# Reading a nanobody interface on a bacterial GAF domain

## The target and its site

The target is a GAF domain-containing protein from Desulfuromonadales, an order of bacteria. GAF domains are widespread, and many bind small molecules or take part in signalling. The sequence here may be one domain of a longer protein.

Target sequence: MKISDFCSRLEDRLATRAAGEGRIELVVQAVHKAFNVRPDEVALFTLDGATSVLCFLWPLKLRSSGFVPLSSSDSLAARTARDNRPYLNNRFASAQHASIFESIRLSNNQIGKPEPIQKIISAPLSIKGDVKGVIQVCRKGSDPAKAGPNFSPEELDALAEIARSIARYL

The binder is a nanobody, numbered sequentially along the chain.

Starting nanobody: QVQLQESGGGLVQPGGSLRLSCAASGSTSGILLMGWYRQVPGKERELVATITIGGSTRFADSARGRFTISRGNAKNTVYLQMNNLKPEDTAVYYCWSLYDFFDNVNTWGQGTQVTVSS

Co-folded model of the target and the binder:
């Protein structure tokens, strides 16, 4: 179970697909299983260099409305992009943040309010030092215990390696 | 293409410990996650613990706090450390692997018996 082998295999699958929705779906499927999270606990952003805004690629429901200015002081996604470094926060709901990602549910069978993000790892999608986007993996729950286990530094490192491997395909 | 070999099962007294090992061989580069299920005769296999390629772990409620799951140095071996064993933990323990997340290919080991008895 070497992360480098997983990344090589994921790149091979991405390379055989046309750019667009198929690649996004492939990344989401690989990542949500690699971290044992739901698909609605994965977020993908692309950075629009002209406007300095992060735009959602996934979840799909946020594409038309989920814009995060790179200057935002309350967004972990914006901070990740500005600093070009990965971040881990296992107490995310107790911190001040702005994330529309919390409001997304993928199943119509989920009754009630969306659950807050309790735990999150965030990594830049960089090509040769240039940030092109951000990937986030989170655990949502009404409280920290119901969101499942903390993310570890090993999990953050794995996400960062995946992010470096997939950046040029998105 | 992945083969799984379990070891470390046996007889132990209540409150005791056992460490199960699962070695994966063959085309292991596509392994997405590994873990353990257990089966009591006449019942369905149930999840005990898993560890993913990303390092994420999951435990059944009955195992949480008593069991830990880890990967070996080469990452082709997975260990289940079982502490404070109870008679209810008596089962055949199967190593399990998900290979190729798009084709959902599952591989099972042959199983190892764990018996917790005075």
């Amino acid at each position: 179970m070497k992360i480098s082998d997983f990344c090589s295999r994921l790149e091979d699958r991405l390379a055989t697909r046309a750019a667009g929705e198929g690649r996004i779906e492939l990344v989401v499927q690989a990542v949500h299983k690699a971290f044992n999270v739901r698909p609605d606990e994965v977020a993908l952003f692309t950075l629009d260099g002209a406007t300095s805004v992060l735009c959602f690629l996934w979840p799909l429901k946020l594409r038309s409305s989920g814009f995060v200015p790179l200057s935002s002081s309350d967004s972990l996604a914006a901070r990740t992009a500005r600093d070009n470094r990965p971040y881990l926060n296992n107490r995310f709901a107790s911190a001040q943040h702005a994330s529309i990602f919390e409001s997304i549910r993928l199943s119509n069978n989920q009754i009630g309010k969306p659950e807050p993000i309790q735990k999150i790892i965030s990594a830049p999608l960089s090509i040769k030092g240039d940030v092109k986007g951000v990937i986030q993996v989170c655990r949502k729950g009404s409280d920290p215990a119901k969101a499942g286990p903390n993310f570890s530094p090993e999990e953050l490192d794995a996400l960062a390696e995946i992010a470096r491997s997939i950046a040029r395909y998105l | 293409q992945v083969q799984l070999q379990e070891s470390g099962g046996g007889l132990v007294q209540p409150g005791g410990s056992l460490r199960l090992s699962c070695a994966a061989s063959g085309s292991t580069s596509g392994i997405l996650l590994m873990g353990w299920y257990r089966q009591v005769p006449g019942k369905e296999r149930e999840l005990v613990a898993t560890i993913t390629i990303g390092g994420s772990t999951r435990f059944a409620d009955s195992a949480r706090g008593r069991f830990t799951i880890s990967r070996g140095n080469a990452k082709n071996t997975v260990y289940l450390q079982m502490n404070n064993l109870k008679p209810e933990d008596t089962a055949v323990y199967y190593c399990w692997s998900l290979y190729d997340f798009f084709d959902n290919v599952n591989t099972w080991g042959q199983g190892t018996q764990v018996t917790v008895s005075s």

The site combines the target's first residues (M1 to F6), helical residues from R9 to F35, and a polar edge with R139, E154 and E155. Greasy residues such as F6, L10, L26 and A34 lie among charged ones such as R9, R13 and K33. Both the structures and the binding outcomes below are computed, not measured in a laboratory.

## All three loops at once

The first variant combined S29I+I53L+R58I+F101E. In CDR1, S29 lay loosely near the target's D5, F6 and R9; in CDR2, R58 came close to the target's N36. I53, also in CDR2, packed against the target's M1, K2, I3, F6 and A34. F101 in CDR3 sat on F6, L10 and A30, with its backbone hydrogen-bonded to K33.

As for S29I+I53L+R58I+F101E, the binder was predicted to end up binding far worse. The model did not settle on a reliable pose, so there are no new contacts to read. A charged glutamate replacing an aromatic ring on a greasy surface may have contributed, but the four mutations cannot be separated. The starting design stayed as the template.

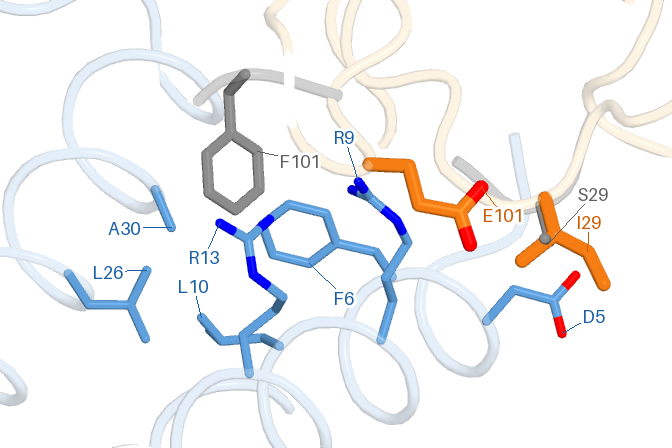
S29I and F101E laid onto the earlier design's pose, with old side chains in gray, new ones in orange and target residues including D5, F6, L10 and A30 in blue. Here and below, any dashes link polar atoms that lie close in one sampled model; a bond that most other predictions lack is treated as absent in the text.

## CDR2 along A34, F35 and N36

The next variant carried G54L. G54 has no side chain, and it met the target through a backbone-to-backbone hydrogen bond with A34.

In the G54L variant, recognition of the target was predicted to be far better. L54 packed on the target's A34, F35 and A158, though the backbone bond was lost. Nearby, T50 gained hydrogen bonds to N36, while I31 and M34 lost their contacts with M1. The likely reason is that a nonpolar side chain now covered nonpolar target surface. G54L became the template.

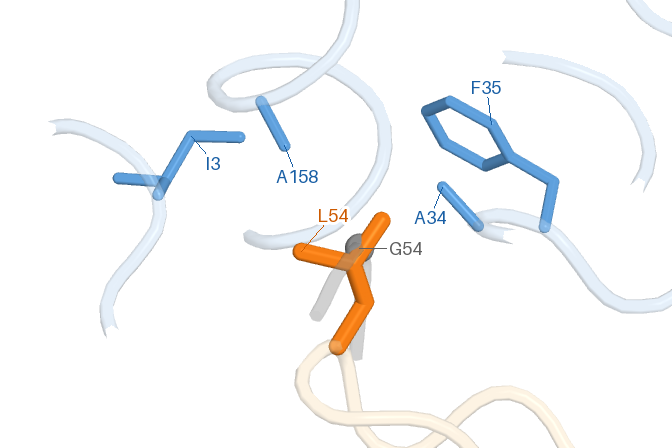
G54L beside the target's A34, F35 and A158.

I53V came next. In the new template, I53 packed on the target's M1 and F6.

Carrying I53V, the binder was predicted to bind worse than the template. V53 still touched M1 but no longer F6, perhaps because valine is smaller and covered less in this setting. The template was unchanged.

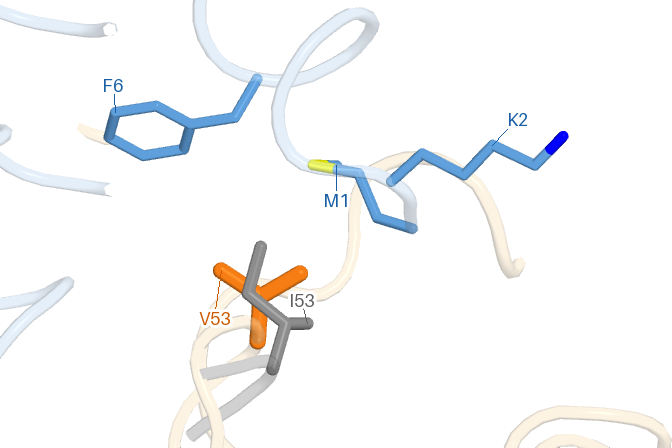
I53V near the target's M1, K2 and F6.

R58N followed, near the end of CDR2, where R58 packed on the target's N36.

As for R58N, the binder was expected to end up binding worse. N58 still packed on N36, so the contacts do not explain the drop. G54L remained the template.

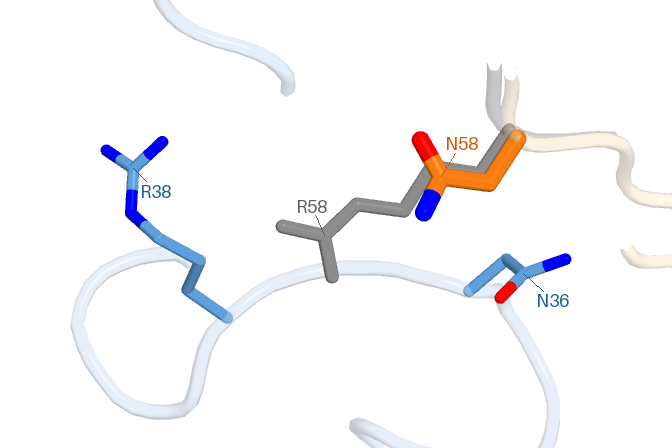
R58N facing the target's N36 and R38.

Another variant joined L33A+I53V+L54A+N104D. L33 in CDR1 packed on the target's K33, and N104 in CDR3 hydrogen-bonded to that same lysine. I53 touched M1 and F6; L54 covered A34, F35 and A158.

In the L33A+I53V+L54A+N104D variant, recognition of the target was predicted to be better. A33 was only loosely near M1, and A54 kept A34 and F35. V53 now reached M1, K2, I3, F6 and A34, so the valine that did poorly alone sat differently here. D104 formed a salt bridge with K33, a natural pairing of opposite charges, though no single mutation can take the credit. I31 and M34 regained M1, while T50 lost its bonds to N36. This set became the template.

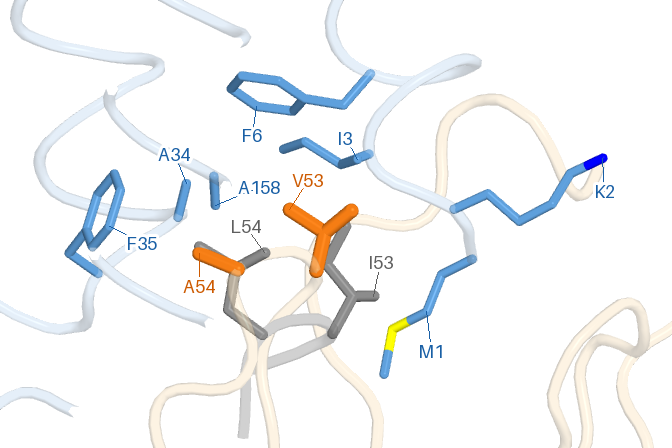
L54A and I53V against the target's M1, F6, A34 and F35.

T52L was tried next. T52's side chain hydrogen-bonded to the backbone of the target's A34 and also packed on that residue.

Carrying T52L, the binder was predicted to bind far worse than the template. L52 packed on A34 and N36, but the hydrogen bond was gone; leucine's side chain cannot make one. L32 also lost K33, and F101 lost R9. The template stayed put.

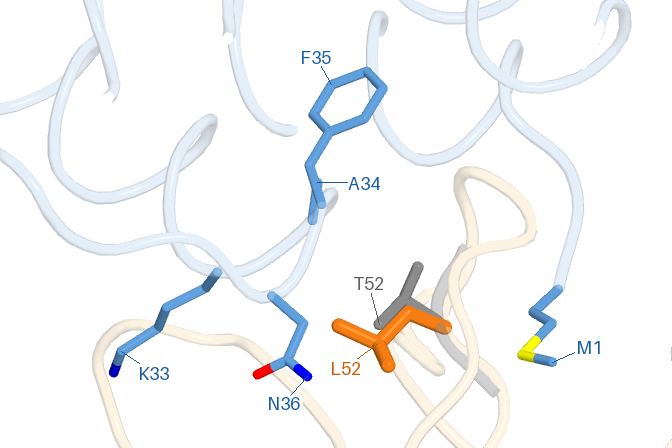
T52L beside the target's A34, F35 and N36.

## From CDR1 across to CDR3

The following variant combined L32F+V53A+S56N+F102L. L32 packed on the target's F6 and K33, and V53 spanned M1, K2, I3, F6 and A34. S56 packed on F35, and its side chain hydrogen-bonded to F35's backbone and to R139 and E155. F102 lay on R17, L26 and Q29.

As for L32F+V53A+S56N+F102L, the binder was modelled as ending up binding far worse. The whole pose shifted. F32 touched M1, F6, K33 and A34, and L102 packed on R9, L10, R13 and L26, but A53 came only loosely near M1. N56 kept just a backbone hydrogen bond to N36. Losing S56's polar contacts fits the result, though the mutations came together. The template did not change.

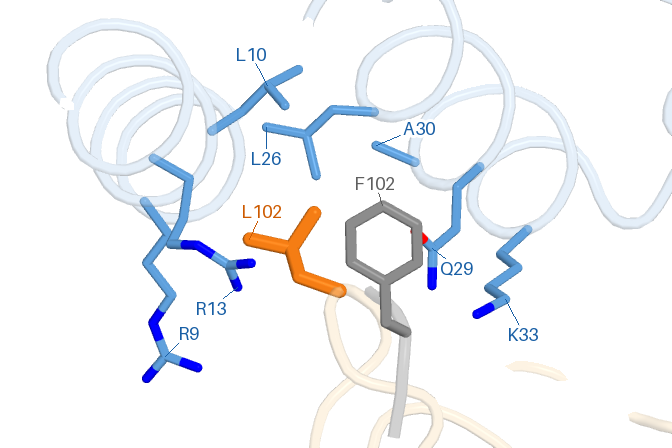
F102L among the target's R9, L10, R13 and L26.

F102I was then tested alone, replacing the same phenylalanine on the target's R17, L26 and Q29.

In the F102I variant, recognition of the target was predicted to be intact, about equal to the template. I102 packed on R13 and L26, and the framework residue K75 gained a salt bridge with E154. One greasy side chain apparently stood in for another. With no gain, the template was kept.

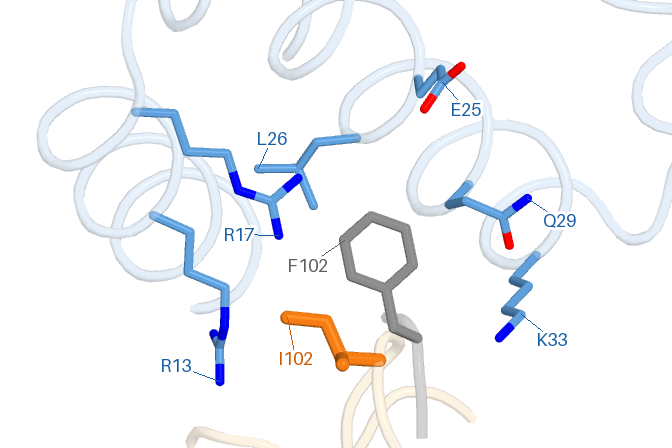
F102I near the target's R13, R17, L26 and Q29.

L32I+A33L+V53I+A54G returned to CDR1 and CDR2. L32 packed on the target's F6 and K33, A33 sat loosely by M1, V53 covered M1 through F6 and A34, and A54 lay on A34 and F35.

Carrying L32I+A33L+V53I+A54G, the binder was predicted to bind far worse than the template. I32, L33 and I53 kept their predecessors' contacts. G54 lost its packing and went back to a backbone-to-backbone hydrogen bond with A34. The missing side chain at 54 is a plausible cause, but not an isolated one. The template stood.

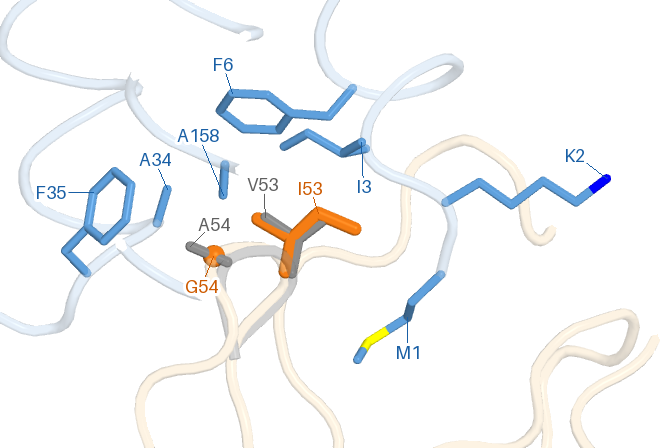
V53I and A54G near the target's M1, F6, A34 and F35.

## The loop edges beside R9, K33 and E154

S29Y+G30Q+G55A+D104F changed residues around the rim. S29 packed on the target's D5, G30 lay near R9, G55 lay near E154 and E155, and D104 held its salt bridge with K33.

As for S29Y+G30Q+G55A+D104F, the binder was predicted to end up binding worse. Y29 packed on D5 and R9, Q30 on R9, and A55 on E154. F104 still packed on K33 but could not pair with its charge, which may account for some of the loss. L32 and F101's backbone also lost their contacts with K33. The template was retained.

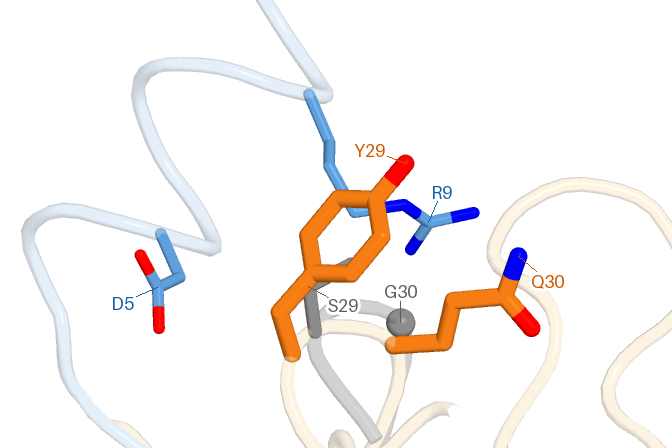
S29Y and G30Q beside the target's D5 and R9.

Next came I31L+I51R+V53I+G55P. I31 packed on the target's M1 and I51 sat loosely near it; V53 covered M1, K2, I3, F6 and A34, and G55 lay near E154 and E155.

In the I31L+I51R+V53I+G55P variant, recognition of the target was predicted to be poorer. L31 and I53 kept their contacts, R51 stayed loosely near M1, and P55 packed on E154. However, the framework residue R71 lost its salt bridge with E154, which could explain part of the drop. The template held.

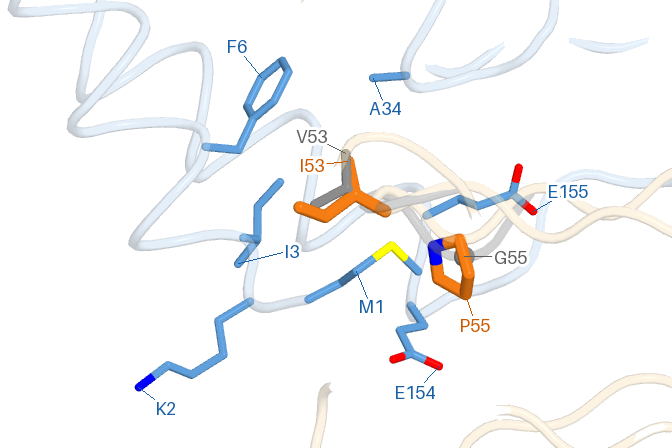
V53I and G55P near the target's M1, F6, A34 and E154.

L32Y+R58N+F102I+V105I spanned all three loops. L32 packed on the target's F6 and K33, R58 hydrogen-bonded to N36, and F102 lay on R17, L26 and Q29. V105 had no steady target contact.

Carrying L32Y+R58N+F102I+V105I, the binder was predicted to bind better than the template. Y32 kept F6 and K33, N58 was only loosely near N36, I102 packed on R13, and I105 still touched nothing steadily. K75 paired with E154, and F101's backbone gained a hydrogen bond to Q29, while D100 lost its salt bridge with R9. F102I alone had made little difference, so the gain probably lies elsewhere in the set or in the combination. This became the template.

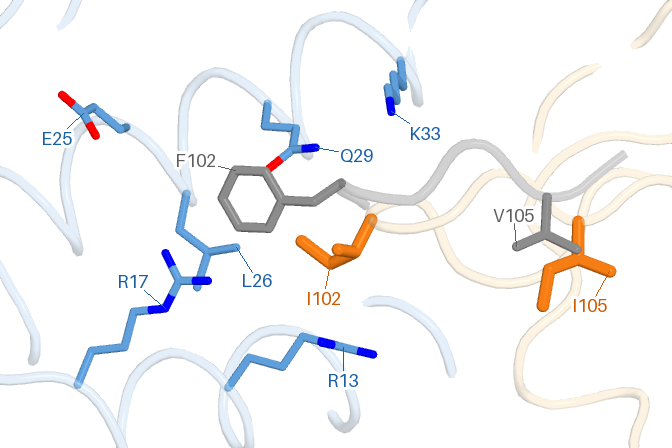
F102I and V105I near the target's R13, R17, L26 and Q29.

## F101, S56 and their neighbours

F101S tested the centre of CDR3. F101 packed on the target's F6, L10, R13, L26 and A30, with its backbone hydrogen-bonded to Q29 and K33.

As for F101S, the binder was predicted to end up binding far worse, and the model found no dependable pose. Serine is small and polar, so it probably could not replace the ring's broad greasy contact. The template was unchanged.

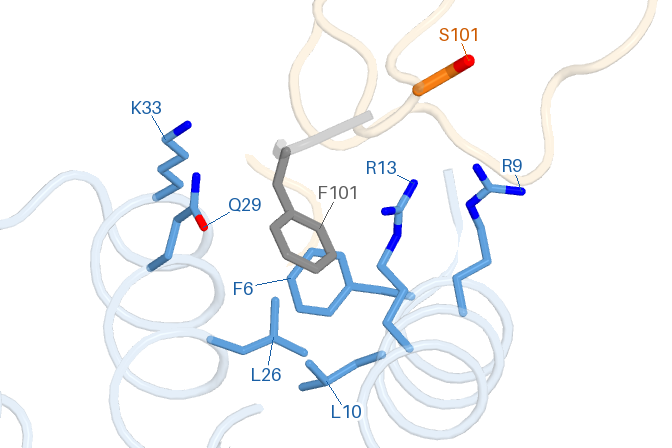
F101S laid onto the earlier design's pose, near the target's F6, L10, R13 and L26.

S56L targeted the polar end of CDR2, where S56 packed on the target's F35 and its side chain hydrogen-bonded to F35's backbone, R139 and E155.

In the S56L variant, recognition of the target was predicted to be far poorer. L56 packed on N36 and E155, but a leucine side chain cannot replace those hydrogen bonds. T52 also lost its packing on A34. The template remained.

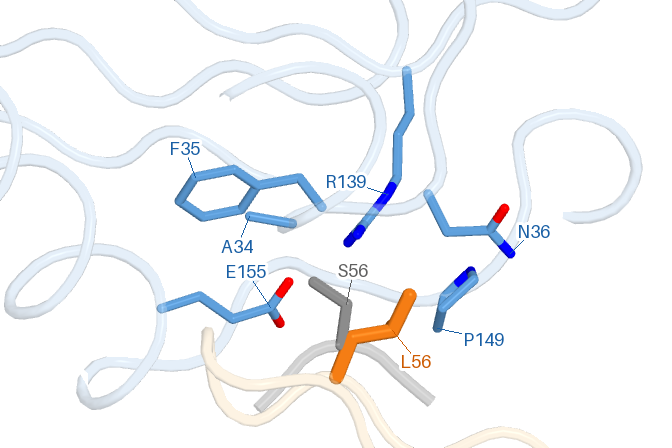
S56L beside the target's F35, N36, R139 and E155.

I102L revisited CDR3, where I102 packed on the target's R13.

Carrying I102L, the binder was predicted to bind much like the template. L102 packed on R13 and L26, while F101's backbone lost its bond to Q29. The two side chains are similar in size and greasiness, which fits the small effect. The template was kept.

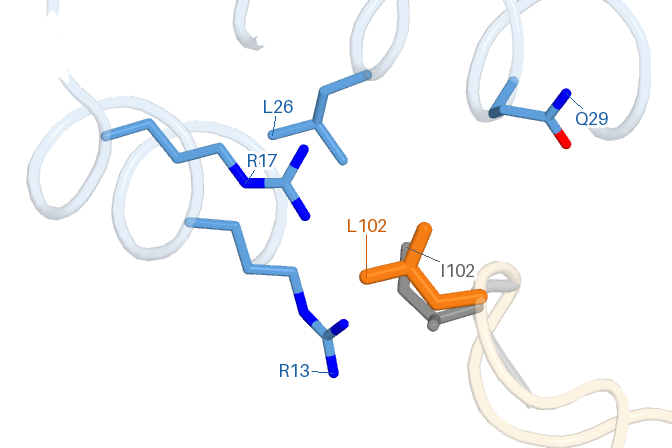
I102L near the target's R13, R17, L26 and Q29.

G30F+Y32R+V53N+D100L came next. G30 lay near the target's R9, Y32 packed on F6 and K33, V53 covered M1, K2, I3, F6 and A34, and D100 formed a salt bridge with R13.

As for G30F+Y32R+V53N+D100L, the binder was predicted to end up binding far worse, again without a trustworthy pose. Losing D100's negative charge opposite R13 may have contributed, but the set hides each mutation's share. The template stood.

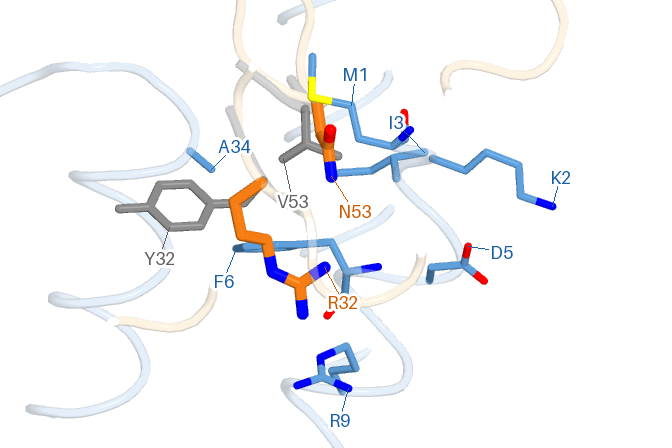
Y32R and V53N laid onto the earlier design's pose, near the target's M1, F6, R9 and A34.

Another variant carried A54I+S56K+D100Q+I102W. A54 packed on the target's A34 and F35, S56 held its hydrogen bonds to F35's backbone, R139 and E155, D100 paired with R13, and I102 packed on R13.

In the A54I+S56K+D100Q+I102W variant, recognition of the target was predicted to be far poorer. I54 packed on A34, F35 and A158, and W102 kept R13, but Q100 was only loosely near R9. K56 sat close to R139, where like charges should repel. R71 and K75 also lost their salt bridges with E154. The template was not replaced.

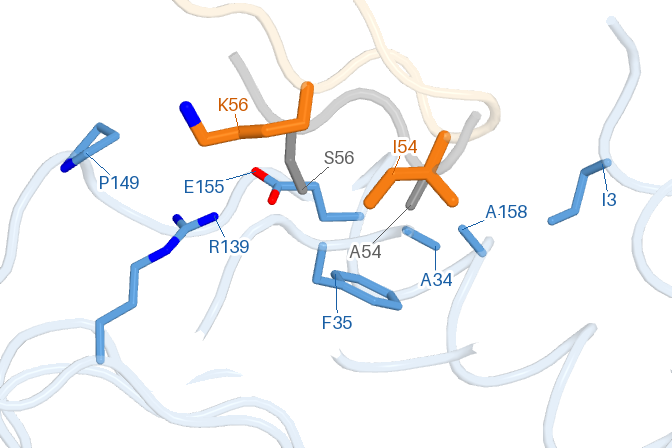
S56K and A54I near the target's A34, F35, R139 and E155.

The best design overall is therefore the L32Y+R58N+F102I+V105I variant, which also carries the earlier L33A, I53V and N104D, with alanine at 54. It is predicted to bind far better than the starting nanobody.

Final nanobody: QVQLQESGGGLVQPGGSLRLSCAASGSTSGIYAMGWYRQVPGKERELVATITVAGSTNFADSARGRFTISRGNAKNTVYLQMNNLKPEDTAVYYCWSLYDFIDDINTWGQGTQVTVSS

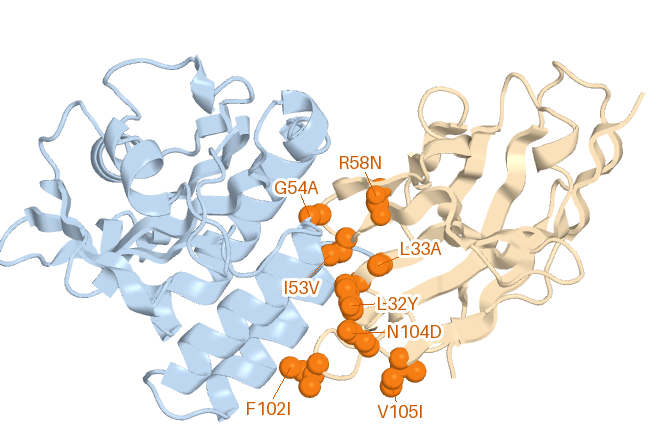
The whole final complex, with the target in pale blue, the binder in pale orange, and side chains that differ from the start as orange spheres.

## What this target wants from a binder

The predictions favor a large aromatic at 101, lying over the target's F6, L10, L26 and A30. Serine alone was enough to lose the pose, and glutamate appeared in a set that failed the same way.

They also favor small side chains that can hydrogen-bond at 52 and 56, where threonine and serine meet A34, F35, R139 and E155. Leucine at either position was predicted to be very costly. Asparagine and lysine at 56 appeared only in sets that did far worse.

Position 54 favors a nonpolar side chain against A34 and F35. Leucine clearly beat glycine, and alanine worked within a better set; isoleucine is unresolved. Position 53 suits valine or isoleucine over M1 and F6, but the preference depends on its neighbours. Position 102 accepts phenylalanine, isoleucine or leucine with little change, at least when changed alone.

Charge should complement the target: acids at 100 and 104 facing R13 and K33, and the basic R71 and K75 facing E154. These pairings fit the results but were never tested alone. Tyrosine at 32 belongs to the best design, yet its own share is unknown. Asparagine at 58 did worse alone but was part of a better set later, so its value depends on context.

What to avoid, on these predictions, is polar or charged replacements for F101, greasy ones at 52 and 56, and positive charge near R139.